The binder covered one face of a helix on the target, a bacterial polymerase nucleotidyl transferase domain-containing protein, together with the loop that follows that helix and a neighbouring acidic loop. This surface mixes exposed nonpolar side chains with charges of both signs.

Target sequence: MTKDLHMTNNRMLKELKNKLRIALHDSIISIRLFGSRARGDYDSESDIDVAFIVKDHNREIRNKILAIVTELESKYYIPLSITIFSNQDFKRLKKKERRIALDIEQEGITL

Starting binder, a 78-residue minibinder: DDIEILKRHFREANSLFLRIIRSGRFSDRILERFRDKHLDLLRALRRIPRSGGYSDGDARELLREIIREIREYRREIQ

Folding the sequences together gives this model.
């Protein structure tokens, strides 16, 4: 039962990575799983926390990400809690030791 | 069954939301509001899978609330 949920999550995340690379090409730098799913302390009702690090964070890029995320959530019935950073902003947050950036660096899993 | 009806309504609302996102015509505030509703409905949908954690009365009330939210979501997008 838990194994089937992990396999469904993995299929969704693999498809997310693939679709985003096709749609954004070099504009998407990294896709990071973090939070309870990365730590292993989640339950079946937990969101999947995903960070998207992009070259430039603008409305076009945000809408492309949101459309793909929404499509996959509809297919798999698994909510994603998404956060989008420009690469520059992510580096800045790391230097300032902000909690979100530390969580992603220390426990994040690169897709 | 009620779960399958709810899933169909969710997919219909999601299709409308995708068209709104892809159109590029709507403000970030509108997209964020619909995103929040989309997530609320999805989280609620995940809470009723087999009614194992709810009594029959509680499960029915939660389902009615979800259906009302889906119908509101559809109207606001159209």
């Amino acid at each position: 039962m838990t194994k089937d949920l992990h396999m469904t999550n993995n299929r969704m995340l693999k498809e997310l990575k693939n679709k985003l690379r096709i749609a954004l090409h070099d504009s998407i730098i990294s896709i990071r799983l973090f939070g309870s799913r990365a730590r292993g302390d989640y339950d079946s009702e937990s969101d999947i926390d995903v960070a998207f690090i992009v070259k430039d964070h603008n409305r076009e890029i945000r809408n492309k990400i949101l459309a793909i995320v929404t499509e996959l959530e509809s297919k798999y019935y698994i909510p994603l809690s998404i956060t989008i950073f420009s690469n520059q902003d992510f580096k800045r947050l790391k230097k300032k030791e902000r909690r979100i950036a530390l969580d992603i660096e220390q426990e994040g899993i690169t897709l | 069954d009620d779960i399958e009806i709810l899933k169909r309504h969710f997919r219909e609302a999601n299709s409308l939301f995708l068209r709104i996102i892809r159109s590029g015509r709507f403000s970030d505030r509108i997209l964020e509001r619909f995103r929040d509703k989309h997530l609320d409905l999805l989280r609620a949908l995940r809470r009723i899978p087999r009614s194992g954690g709810y009594s029959d009365g509680d499960a029915r009330e939660l389902l009615r609330e979800i259906i009302r939210e889906i119908r509101e979501y559809r109207r606001e997008i159209q």

The target helix presented residues from R59 to S74, and the following loop offered Y77, P79 and L80, with S44, E45 and D47 nearby. The binder's first helix lay along the target helix, while its second also reached both loops. The structures and binding effects described here, however plausible, were computed and not measured. Each mutant was made from, and compared with, the baseline, meaning the best design up to that point.

## Mutant 1: L45->E

L45->E was predicted to leave the binder far less able to bind the target, and the baseline stayed. In the binder's second helix, L45 had no consistent partner. The glutamate lay against target Y77, and binder H38 lost its contact with target E73. A carboxylate is costly to pull out of water, and an aromatic ring probably offered little in return.

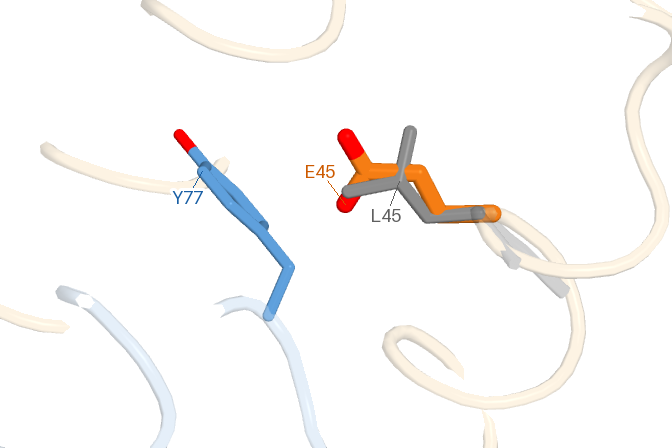
L45->E beside target Y77, with the old side chain in gray, the new one in orange and the target residue in blue. In every panel, a dashed line is a polar contact in that particular model; the text counts only contacts that most of the models share.

## Mutant 2: L42->Y

The computed effect of L42->Y was strongly unfavorable, so it was dropped. Binder L42, in the second helix, sat among target E73, Y77 and P79. Tyrosine kept the last two and hydrogen-bonded to the backbone of E73, but binder D28 lost its salt bridge to target R59 and binder H38 left E73. The larger ring may have shifted the helix.

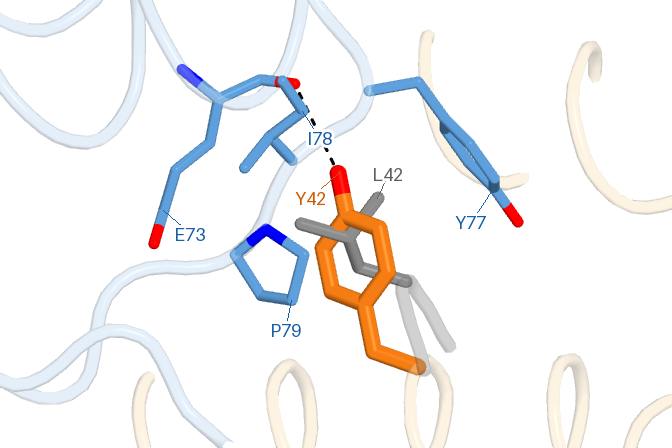
L42->Y with target E73, Y77, I78 and P79.

## Mutant 3: R11->V

With R11->V, predicted affinity was about maintained, and the baseline stood. Binder R11, in the first helix, had hydrogen-bonded to target Y77, whereas valine made no lasting contact. That bond apparently contributed little, as is common where water can take over as a partner.

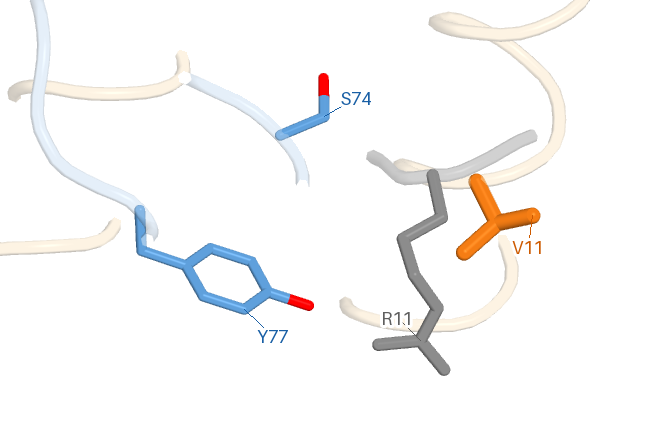
R11->V with target S74 and Y77.

## Mutant 4: F10->L and D28->Y

The computed verdict on F10->L with D28->Y was a large loss, and neither was kept. In the first helix, F10 had touched target S74 and Y77, but leucine reached only Y77. In the second, D28 had formed salt bridges with target R59 and R62, but tyrosine merely rested on R62. Binder L31 gained contact with target L66 as binder R35 lost it, and binder H38 left target E73. Either change, or both, could have been responsible.

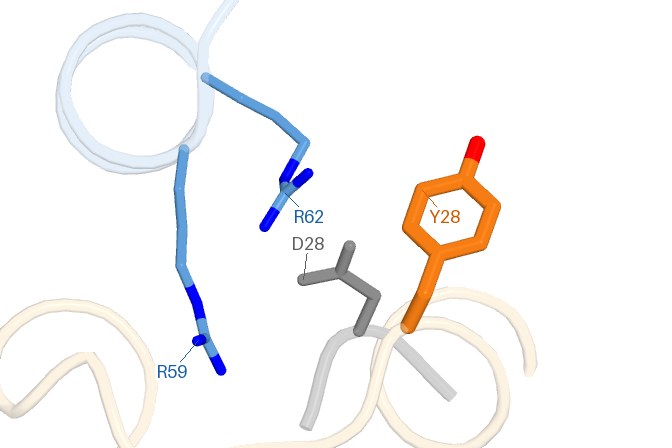
D28->Y with target R59 and R62.

## Mutant 5: R35->M

Owing to R35->M, the modelled complex weakened greatly, so arginine stayed. From the second helix, R35 did three jobs: it lay against target L66, paired with target E73 and hydrogen-bonded to the backbone of target L80. Methionine preserved only the first. Binder R22 also lost its salt bridge to target E71, and binder H38 its contact with E73. The site seemed to need arginine's charged tip as well as its nonpolar stem.

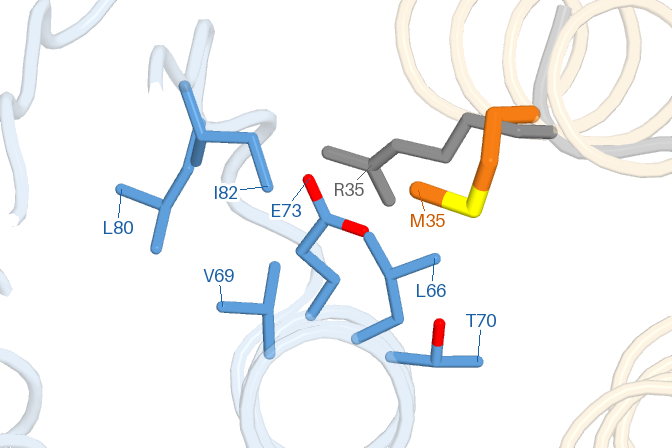
R35->M with target residues including L66, E73 and L80.

## Mutant 6: I21->H

The I21->H mutant was expected to bind much more poorly and was set aside. Binder I21, in the first helix, fitted against target N63, L66 and A67, while histidine touched only L66. Binder R22 lost its pairing with target E71, and binder R35 its packing against L66. A flat, polar ring was probably a poor substitute for a branched hydrocarbon on this largely nonpolar patch.

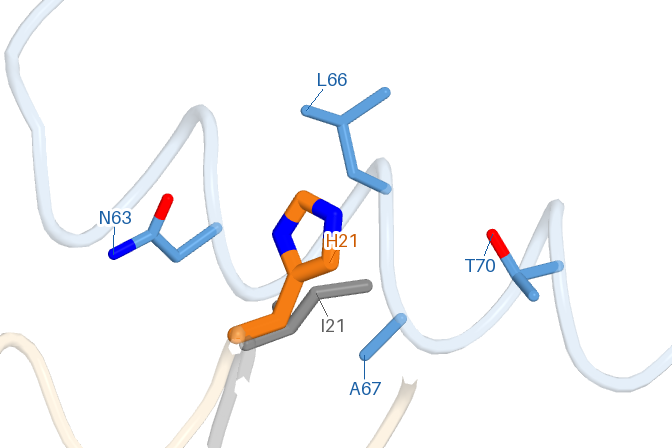
I21->H with target N63, L66, A67 and T70.

## Mutant 7: L42->K

L42->K had an unfavorable predicted effect and was not carried forward. Lysine kept leucine's contact with target P79 but gave up Y77, and it bonded to target E73 and the L80 backbone. Binder R35 lost exactly those two bonds, amid other shifts in packing. The lysine thus appeared to take over a neighbour's partners while sacrificing a nonpolar contact of its own.

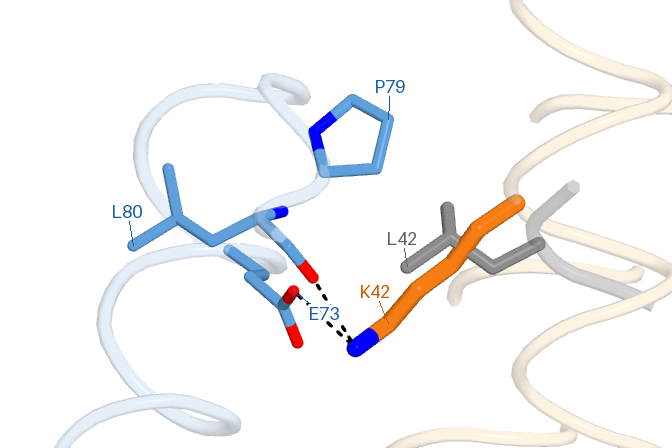
L42->K with target E73, P79 and L80, the old binder superimposed on the new pose.

## Mutant 8: L18->I

Predicted affinity increased with L18->I, and this mutant became the baseline. In the first helix, leucine had touched target A67, T70 and E71. Isoleucine kept only T70 and E71, while binder I21 gained a backbone hydrogen bond with target N63. Isoleucine branches closer to the backbone, which may have let the helices settle together better despite its having fewer partners.

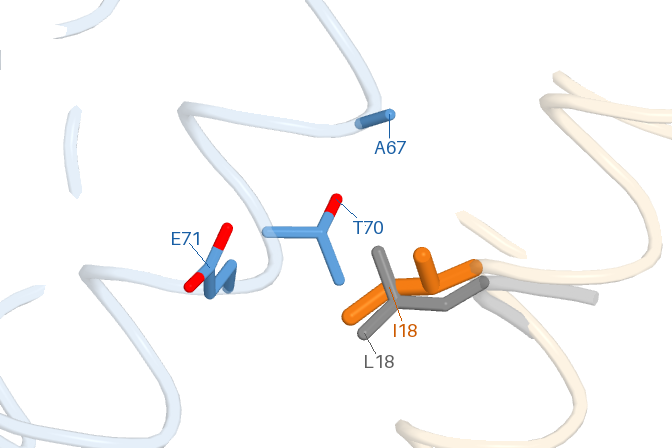
L18->I with target A67, T70 and E71.

## Mutant 9: L45->I

For L45->I the computed verdict was neutral, and leucine remained. Binder L45 only grazed target Y77, and isoleucine had no regular contact. Set beside the glutamate mutant, this suggested that avoiding a negative charge mattered more here than the exact nonpolar shape.

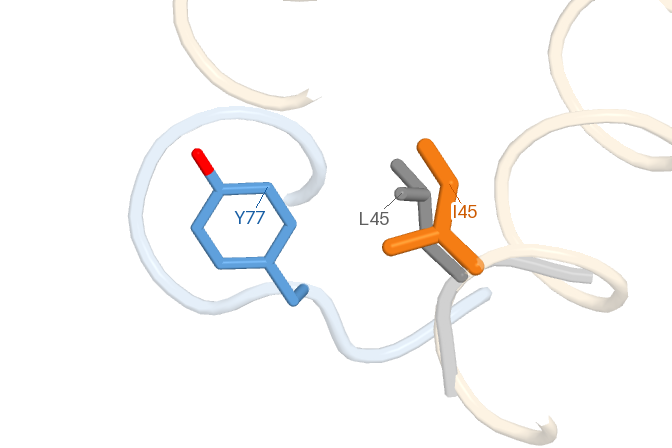
L45->I with target Y77.

## Mutant 10: P49->I

With P49->I the modelled complex strengthened, and the change joined L18->I in the baseline. Proline, late in the second helix, had made no sustained contact. Isoleucine reached target Y77, although binder R46 lost its contact with target P79. The gain may have come from covering more of the aromatic ring, from restoring the backbone NH that proline lacks, or both.

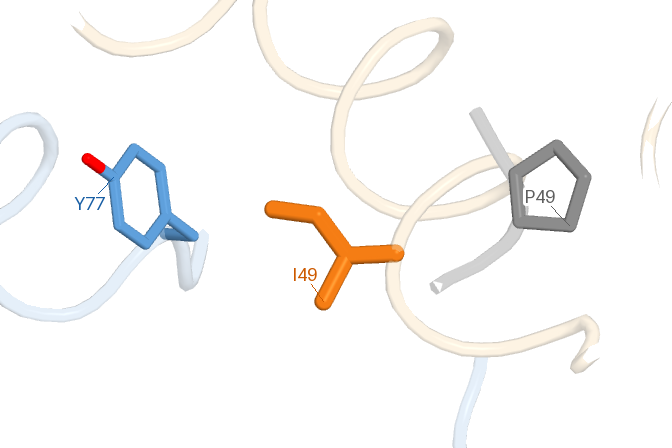
P49->I with target Y77, the old binder superimposed on the new pose.

## Mutant 11: K7->F

K7->F was predicted to leave the binder about as able to bind as before, and it was not adopted. Both side chains lay against target Y77 from the first helix. Elsewhere, binder L31 met target L66 and binder D28 lost its bridge to target R59. An aromatic ring apparently offered no advantage over lysine's hydrocarbon stem.

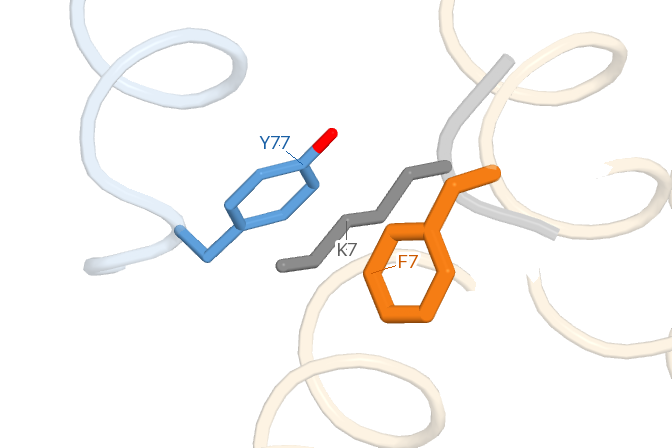
K7->F with target Y77.

## Mutant 12: D28->E

The computed effect of D28->E was essentially null, so aspartate stayed. The longer glutamate kept the packing and salt bridge with target R62 but lost the bridge to R59. Binder G24 gained a backbone hydrogen bond with R59, and binder L31 touched target L66, which may have made up any difference.

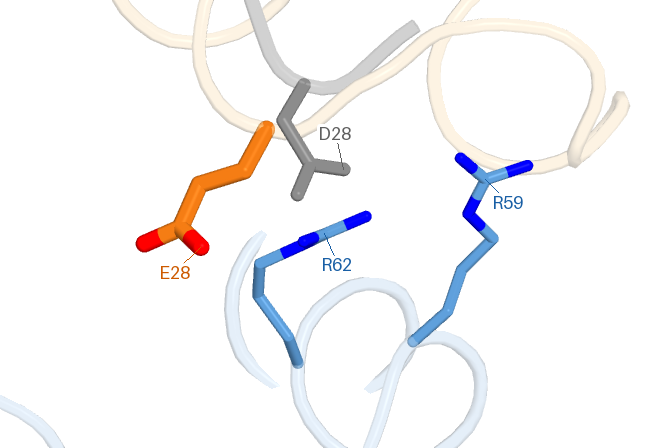
D28->E with target R59 and R62.

## Mutant 13: N14->S and L39->Y

Predicted affinity rose with N14->S and L39->Y, and both entered the baseline. In the first helix, N14 had touched target T70 and hydrogen-bonded to S74, whereas serine only brushed them. In the second, L39 had contacted just target P79, while tyrosine spread across P79, L80 and S81 and hydrogen-bonded to target D47. Binder R11 and R46 also gained packing against target Y77 and P79, respectively. The ring's wider coverage was a plausible explanation, but neither change was tested alone.

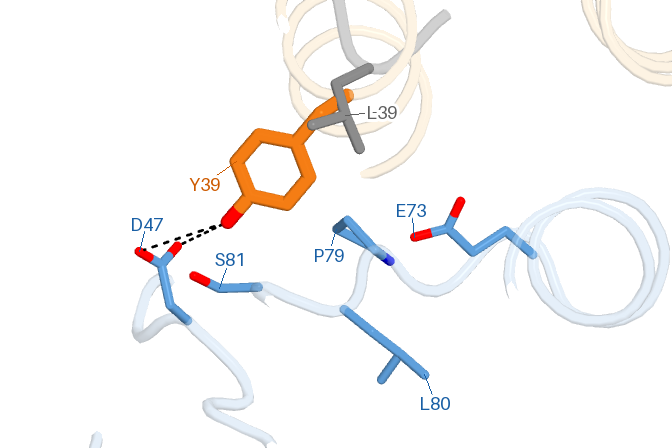
L39->Y with target D47, E73, P79, L80 and S81.

## Mutant 14: R11->H

R11->H came out neutral in the prediction, leaving the baseline in place. Arginine had both packed against and hydrogen-bonded to target Y77, while histidine made only glancing contact with target S74. Once again, the arginine's contacts seemed dispensable.

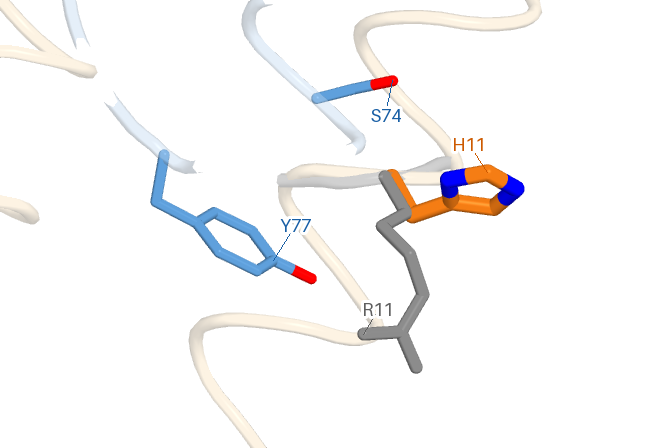
R11->H with target S74 and Y77.

## Mutant 15: R43->I

After R43->I, the modelled complex held about as well as before, and the change was not retained. Isoleucine preserved this second-helix position's contact with target P79 but lost the salt bridge to target D47. That ion pair may have gained little over leaving both charges in water.

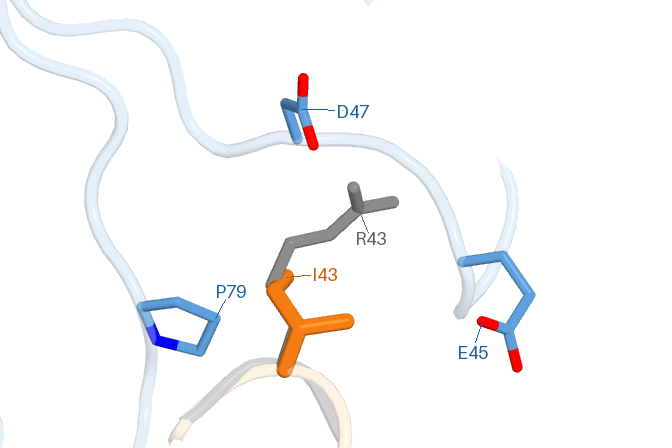
R43->I with target E45, D47 and P79.

## Mutant 16: K7->Q

The K7->Q mutant was expected to bind about as well as the baseline, which stayed. Glutamine rested on target Y77 as lysine had, suggesting that this contact did not depend on a positive charge.

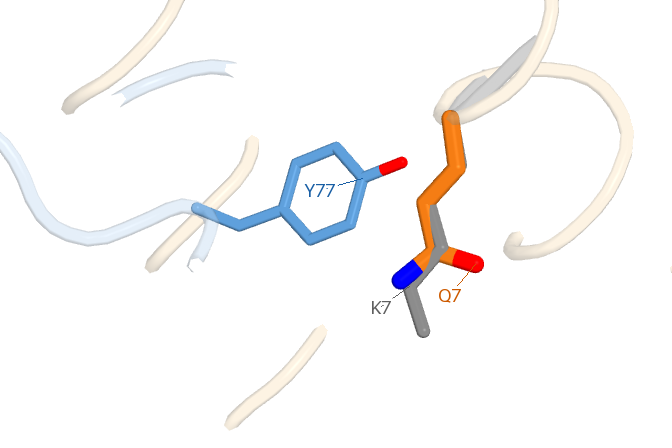
K7->Q with target Y77.

## Mutant 17: R11->V

On the current baseline, R11->V had no appreciable predicted effect and was left out. This time valine did lie against target Y77, although it could not supply arginine's hydrogen bond. Similar results in two backgrounds strengthened the inference that the bond was optional.

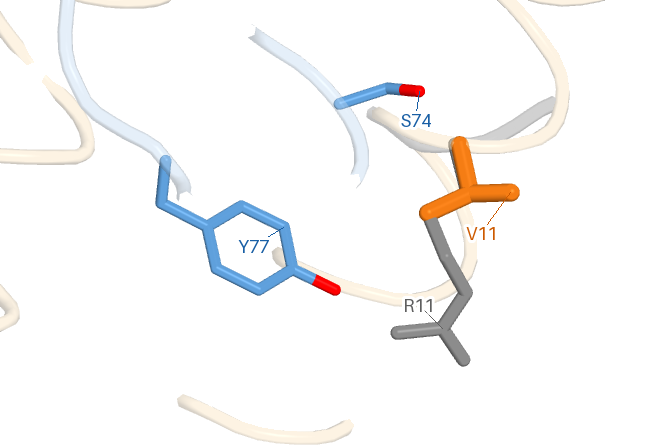
R11->V with target S74 and Y77.

## Mutant 18: K7->S and D28->N

Computed affinity was roughly maintained with K7->S and D28->N, and neither was adopted. Serine still touched target Y77. Asparagine stayed against target R62 but lost both salt bridges, while binder G24 gained a backbone hydrogen bond with target R59. Unless the changes offset each other, the charge at binder position 28 was unnecessary. The earlier loss with F10->L and D28->Y therefore more likely reflected the missing phenylalanine or the bulky tyrosine.

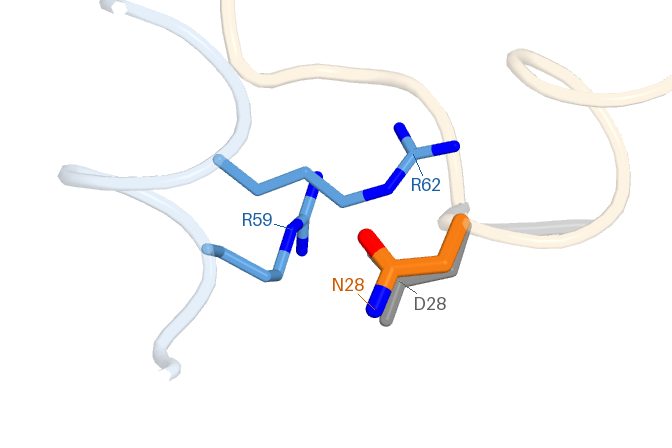
D28->N with target R59 and R62.

## Mutant 19: Y39->F

With Y39->F the modelled complex remained about as strong, and tyrosine was kept. Phenylalanine still covered target P79, L80 and S81 but could not hydrogen-bond to target D47, while binder R47 gained a salt bridge with target E45. The hydroxyl appeared inessential, although the new bridge could have masked a cost.

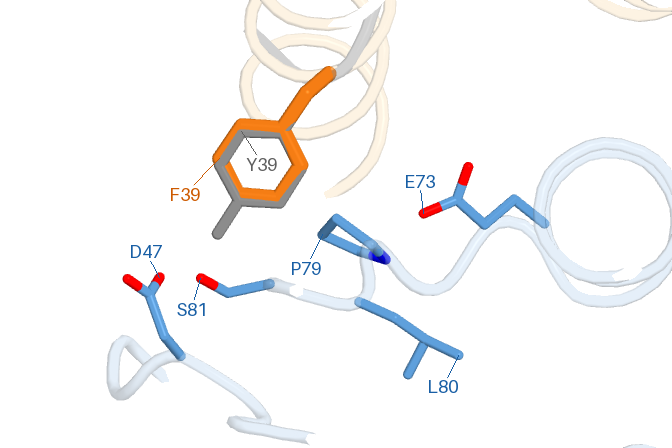
Y39->F with target D47, E73, P79, L80 and S81.

## The resulting design

The best design carried L18->I, P49->I, N14->S and L39->Y. It was predicted to bind far better than the starting binder, with a confidently modelled interface.

Final sequence: DDIEILKRHFREASSLFIRIIRSGRFSDRILERFRDKHYDLLRALRRIIRSGGYSDGDARELLREIIREIREYRREIQ

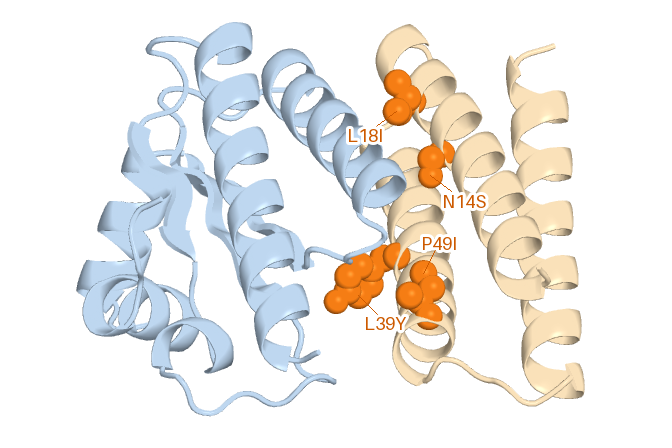
The whole final complex, with the target in pale blue, the binder in pale orange and the side chains that differ from the start as orange spheres.

## What this target wanted

In the binder's second helix, the predictions favored arginine at 35, spanning target L66, E73 and the L80 backbone, and leucine at 42, seated among target E73, Y77 and P79. They also favored isoleucine over proline at 49, against target Y77. An aromatic ring at 39, over target P79 to S81, did well with or without a hydroxyl, though it was only tested alongside serine at 14.

In the first helix, they favored isoleucines at 18 and 21, packed along the target helix from N63 to E71. Keeping binder F10 was the cautious choice, since its role was never isolated. Binder positions 7, 11 and 43 tolerated every replacement tried, and 28 accepted aspartate, glutamate or asparagine, so a visible hydrogen bond or salt bridge was not always an important one.

The changes to avoid, according to the predictions, were histidine at binder position 21, methionine at 35, tyrosine or lysine at 42, glutamate at 45, and leucine at 10 combined with tyrosine at 28. Overall, they favored well-fitted nonpolar side chains around an undisturbed arginine anchor.